# Side-chain replacements in a minibinder against small archaeal modifier protein 2

The target is small archaeal modifier protein 2 from *Haloferax volcanii*.

Target sequence: MNVTVEVVGEETSEVAVDDDGTYADLVRAVDLSPHEVTVLVDGRPVPEDQSVEVDRVKVLRLIKGG

Starting binder sequence: DNVRVDGLTVRAGILPLEDDRILAAVAVYKDGKKVALAAEEHPASADIIRVPFTADGKTYEVIFRKSDLTDNPSDTIDVILRLLN

This is the structural model for those sequences.
Amino acid sequence: MNVTVEVVGEETSEVAVDDDGTYADLVRAVDLSPHEVTVLVDGRPVPEDQSVEVDRVKVLRLIKGG
Amino acid sequence: DNVRVDGLTVRAGILPLEDDRILAAVAVYKDGKKVALAAEEHPASADIIRVPFTADGKTYEVIFRKSDLTDNPSDTIDVILRLLN
């Protein structure tokens, strides 16, 4: 399936993933680490190991708190 | 009600929304494992951001200043974690 991946404030890409592909697979396909971003679907963060069930996501880079 | 946060690490980000609102999103880790995902909308004019989350059966609140976030992903920002009970 093809998924529109918008990296917030950066580029938007089209990514092909298998039917069992996860949100982490989308993140890695745009050369980002799943541990440094959150994936947003319809304004909600989703677990990265969950299977992709939508055709459009946003990827938001996160800053470490300390 | 001072913050004591053993083993929790937080990452946070802001997504601008329409109509002068923002979405504050947090991911919380313990021992390298993600233990919470949360998000809360705020007015875009807000400086103090609060995002509640639950981990280990406890309710917490992440508190940080929006103006402390930068465009540099290598930065670290000050956050307060507050146990709410």
């Amino acid at each position: 399936m093809n998924v529109t991946v918008e990296v917030v404030g950066e580029e938007t890409s089209e990514v092909a993933v298998d039917d069992d592909g996860t949100y982490a697979d989308l993140v890695r396909a745009v050369d980002l680490s799943p541990h440094e971003v959150t994936v947003l679907v319809d304004g909600r963060p989703v677990p990265e190991d969950q299977s992709v069930e939508v055709d459009r996501v946003k990827v938001l880079r996160l800053i470490k708190g300390g | 009600d001072n913050v004591r946060v053993d083993g929790l690490t937080v990452r946070a980000g802001i997504l601008p929304l329409e109509d002068d609102r923002i979405l504050a999103a947090v991911a919380v880790y313990k021992d390298g494992k993600k233990v919470a995902l949360a998000a809360e909308e705020h007015p875009a004019s807000a400086d103090i951001i609060r995002v509640p989350f639950t981990a280990d059966g406890k309710t917490y609140e992440v508190i940080f200043r929006k103006s402390d976030l930068t465009d540099n992903p290598s930065d670290t920002i000050d956050v307060i974690l507050r146990l709410l009970n």

All structures and outcomes described here are computational predictions, and none comes from experiment.

## Thr9Glu/Ala12Lys

The Thr9Glu/Ala12Lys design, altered in the binder's first strand, has lower predicted affinity than the starting sequence. Thr9 rests against target Lys64, which Glu9 hardly reaches despite its complementary charge. Lys12 keeps the main-chain hydrogen bond to target Ile63 and adds bonds to the backbone of Ile63 and Lys64. Elsewhere, binder Tyr29 loses its hydrogen bond to target His35, and binder Lys34 its salt bridge to target Glu48. These losses may outweigh the gains, and the starting binder remains the parent sequence.

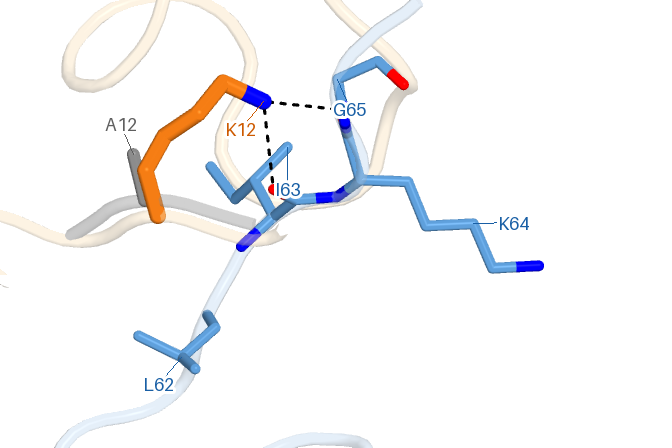
Ala12Lys beside target Leu62 to Gly65, with the old side chain in gray, the new one in orange and target residues in blue. Each close-up shows one of several predicted models, with close polar atoms joined by dashes; the text goes by what most predictions agree on, which may be fewer bonds.

## Ala38Val

Predicted binding is slightly weaker with Ala38Val, a third-strand replacement that is not kept. Both alanine and valine only graze target Pro45, but the neighboring binder Leu37 loses contact with target Val46 and Pro47, and binder Thr9 with Lys64. The branched side chain may shift its surroundings while adding no useful packing.

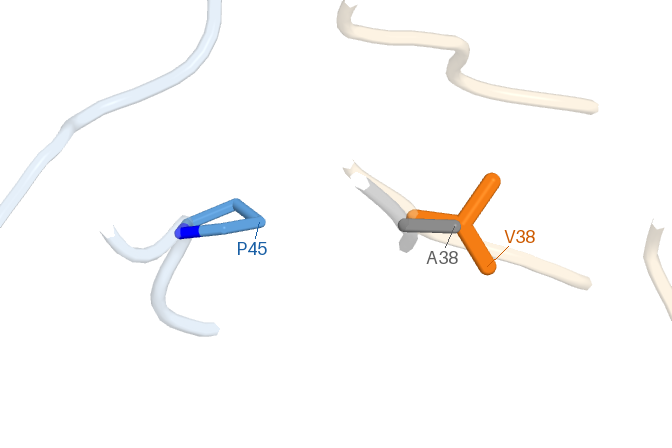
Ala38Val near target Pro45.

## Asp78Pro

The loop replacement Asp78Pro is predicted to stabilize the complex and enters the parent sequence. Either residue makes only marginal contact with target Gly66. Proline restricts the backbone, so it may steady the adjacent binder Ile77, whose main chain bonds to target Lys64 and Gly66. Farther away, binder Lys34 gains a hydrogen bond to the backbone of target Val37, while binder Thr9 loses its packing against Lys64.

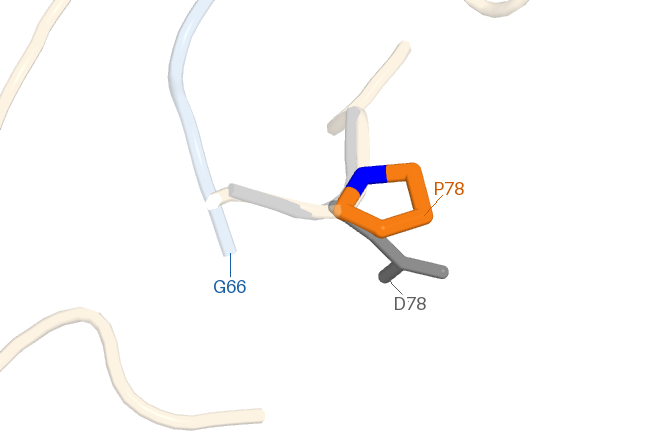
Asp78Pro near target Gly66.

## Val10Thr/Leu37Tyr

Together, Val10Thr/Leu37Tyr are expected to reduce affinity, and both are dropped. Binder position 10 retains its main-chain hydrogen bond to target Gly65. On the binder's third strand, Leu37 lies across the target loop Pro45, Val46 and Pro47, whereas tyrosine keeps only Pro47 and bonds to the backbone of Glu48. The larger ring may fit this nonpolar patch poorly, although its effect cannot be separated from that of Thr10.

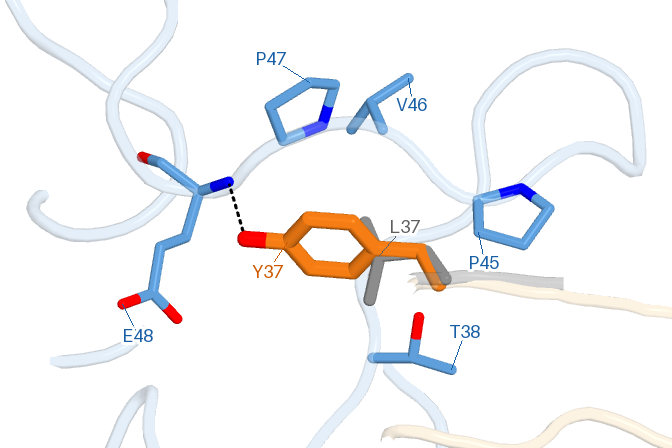
Leu37Tyr with target Thr38 and Pro45 to Glu48.

## Val3Gly/Leu37Thr

Val3Gly/Leu37Thr is about equal to the parent sequence by the score and is not adopted. Glycine gives up most of the contact that binder Val3 makes with target Gly66, and Thr37 retains only Pro45 of the target loop. Unless the replacements offset each other, leucine's broader coverage appears dispensable, so its loss alone probably does not explain the earlier declines.

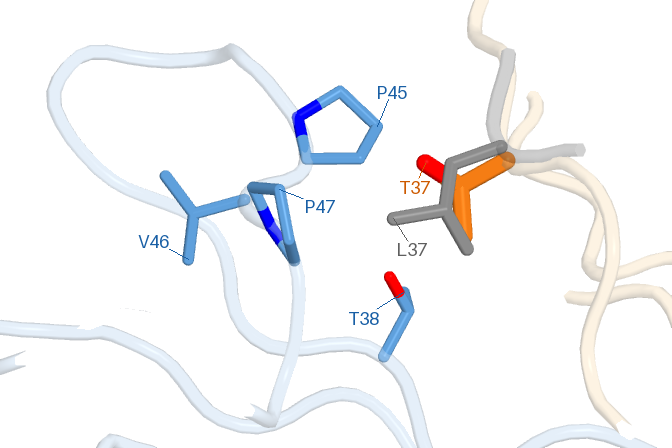
Leu37Thr with target Thr38 and Pro45 to Pro47.

## Ala25Leu/Tyr29Asn

The second-strand pair Ala25Leu/Tyr29Asn is predicted to destabilize the complex and is set aside. Ala25 sits at the edge of contact with target Thr38, Leu60 and Leu62; leucine instead reaches Pro45, while binder Leu23 parts from target Leu40. Tyr29 lies against target His35 and bonds to its backbone, but the shorter asparagine makes no lasting contact. Either the missing aromatic ring or the disturbed hydrophobic packing could be responsible.

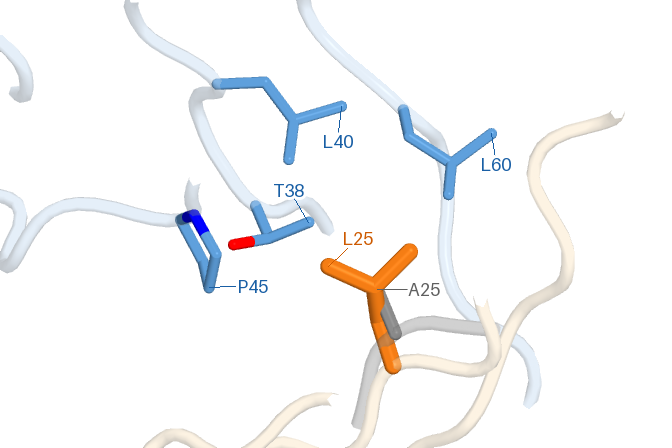
Ala25Leu among target Thr38, Leu40, Pro45 and Leu60.

## Asn2Pro/Val3Ser

Predicted affinity is higher for Asn2Pro/Val3Ser, and this design becomes the parent sequence. In the binder's N-terminal loop, position 2 has no persistent target contact before or after, and Ser3 meets target Gly66 as valine did. The contacts do not explain the improvement, and neither replacement can be credited alone.

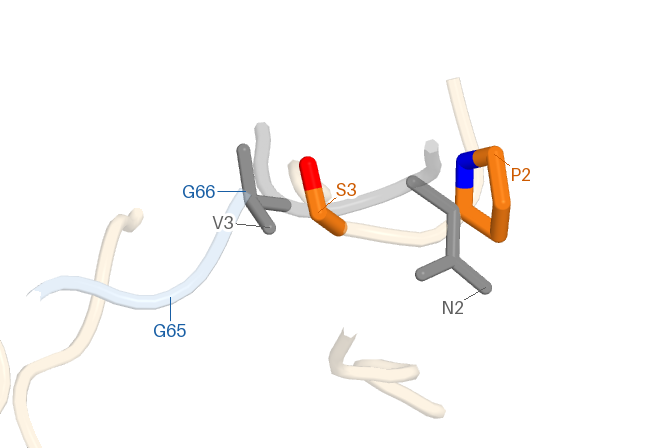
Asn2Pro/Val3Ser with target Gly65 and Gly66.

## Val10Ala/Asp19Glu

Val10Ala/Asp19Glu is slightly superior by the score, and both replacements are carried forward. Ala10 preserves the hydrogen bond to target Gly65, which involves only backbone atoms, and binder loop position 19 stays out of the interface. Binder Val79 loses a main-chain bond to target Gly66, so the small gain has no evident source in the contacts.

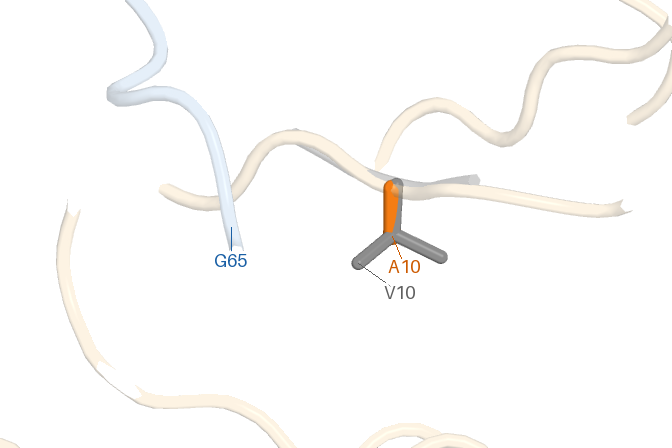
Val10Ala beside target Gly65.

## Ile14Val/Ser74Asp

Ile14Val/Ser74Asp leaves predicted affinity essentially unchanged, and the parent sequence stands. Either residue at first-strand position 14 merely brushes target Leu60, and loop position 74 has no stable partner. Binder Leu15 exchanges contact with target Lys58 for Leu40 and Leu60, without apparent net benefit.

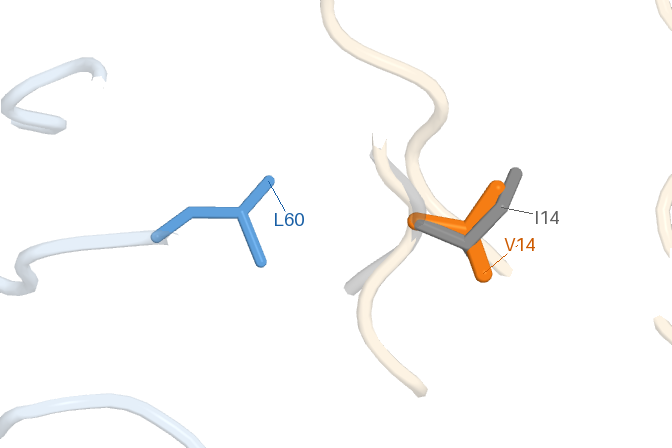
Ile14Val near target Leu60.

## Thr76Glu

With Thr76Glu, predicted binding is about as strong as before, and the replacement is not retained. This binder loop residue moves from contacting target Gly65 and Gly66 to Lys64 and Gly66, but forms no salt bridge with the lysine. Binder Pro73 now meets target Arg61, and binder Val79 regains its bond to Gly66, showing that added contacts need not improve a prediction.

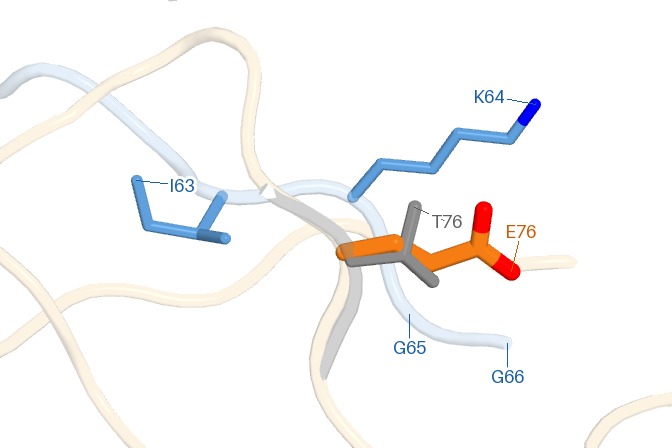
Thr76Glu alongside target Ile63 to Gly66.

## Arg11Phe/Val79Gln

The Arg11Phe/Val79Gln design is inferior by the score and is discarded. From the binder's first strand, Arg11 lies along target Leu62 to Lys64, bonds to the Leu62 backbone and forms a salt bridge with Glu36. Phenylalanine preserves the packing along that stretch but can supply neither polar interaction, and binder Tyr29 also leaves target His35. Gln79 contacts target Gly65 as valine did. Loss of the arginine is a plausible cause, though the pair does not isolate it.

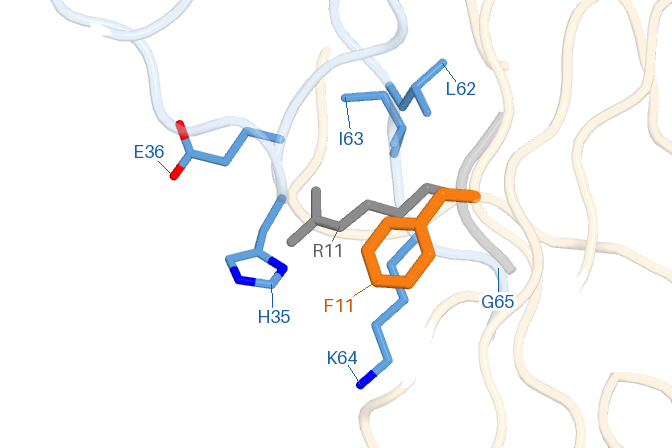
Arg11Phe with target His35, Glu36 and Leu62 to Gly65.

## Ala10Leu/Leu23Gly

Weaker binding is predicted for Ala10Leu/Leu23Gly, so the parent sequence is retained. Leu10 keeps the backbone bond to target Gly65. On the binder's second strand, glycine removes the side chain that covered target Leu40 and Gly43, and binder Leu69 and Ile77 both lose contact with target Ile63. Reduced hydrophobic burial may account for the decline, even though binder Leu15 picks up target Leu40 and Leu60. Added bulk at position 10 could also contribute.

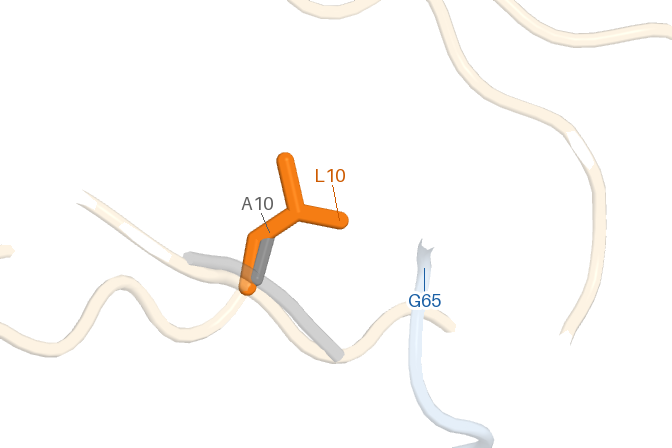
Ala10Leu beside target Gly65.

## Ser3Gly

Ser3Gly is expected to have little effect on affinity and is not taken forward. Contact between binder position 3 and target Gly66 becomes marginal, binder Thr76 loses its packing there, and binder Val79 recovers its backbone bond to that residue. The serine side chain thus seems to contribute little.

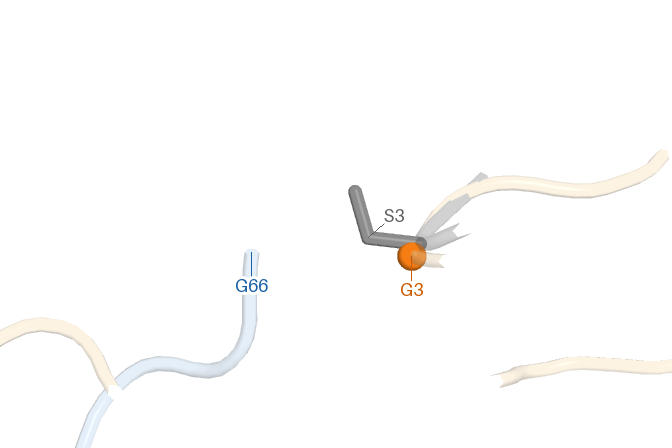
Ser3Gly near target Gly66.

## Asn72Ser

By the score, Asn72Ser is comparable to the parent sequence, which stays in place. Asparagine in this binder loop only skims target Ile63, and serine has no consistent contact, so there was probably little to lose.

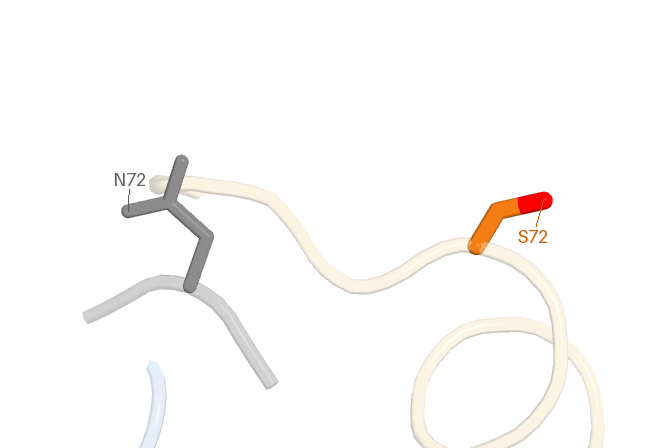
Asn72Ser, with the old binder laid onto the new pose and no target residue close enough to be drawn.

## Ala39Ser

The third-strand replacement Ala39Ser is predicted neither to stabilize nor to destabilize the complex appreciably, and alanine is kept. Both small side chains sit against target Pro45, suggesting that the site tolerates a hydroxyl group without making use of it.

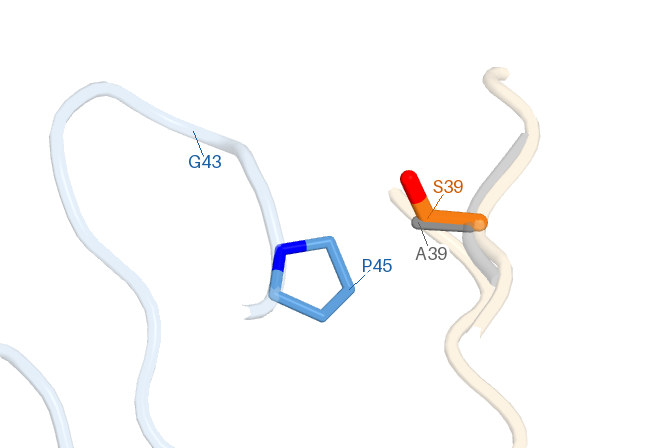
Ala39Ser with target Gly43 and Pro45.

## Lys34Met/Asp75Phe

Predicted affinity is far lower for Lys34Met/Asp75Phe, and the design is rejected. On the binder's third strand, Lys34 forms a salt bridge with target Glu48, bonds to the backbone of Pro34 and Val37, and leans on His35. Methionine lacks the charged amino group and holds none of these contacts. Binder Arg11 and Tyr29 also lose their bonds to the target backbone. Loop position 75 remains only loosely in touch with target Ile63 and Lys64. Disruption of the polar network is the likelier explanation, although a cost from Phe75 cannot be excluded.

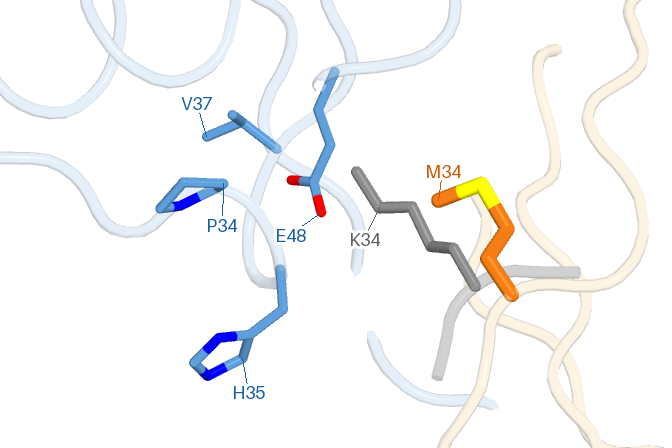
Lys34Met with target Pro34, His35, Val37 and Glu48.

## Asn2Pro/Val3Ser/Val10Ala/Asp19Glu/Asp78Pro

The best design overall carries Asn2Pro/Val3Ser/Val10Ala/Asp19Glu/Asp78Pro. It is far superior to the starting binder by the score, and its interface is predicted with confidence.

Final binder sequence: DPSRVDGLTARAGILPLEEDRILAAVAVYKDGKKVALAAEEHPASADIIRVPFTADGKTYEVIFRKSDLTDNPSDTIPVILRLLN

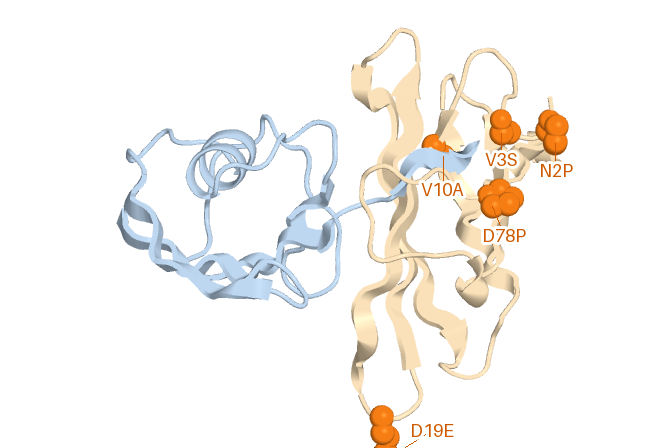
The whole final complex, with the target in pale blue, the binder in pale orange and side chains that differ from the start as orange spheres.

The predictions favor a binder that holds the target's C-terminal stretch, Ile63 to Gly66, through main-chain hydrogen bonds from binder positions 10, 12 and 77. Alanine suffices at 10 and 12, and proline is favored at 78, perhaps because it stiffens the loop. Pro2 and Ser3 are favored as a pair.

Around this backbone pairing, the preferred designs keep positive charges at binder Lys34 and Arg11, facing target Glu48 and Glu36 respectively. They also keep an aromatic hydrogen-bonding residue, Tyr29, against target His35 and a hydrophobic one, Leu23, over target Leu40. Every design that removes one of these four fares worse, although each also carries a second replacement.

The predictions therefore argue against neutralizing binder positions 11 and 34 or shortening 23 and 29. More tentatively, they discourage added bulk at 10, 12, 25, 37 and 38. Modest changes at 14, 39, 72, 74 and 76 appear tolerated but bring no predicted benefit.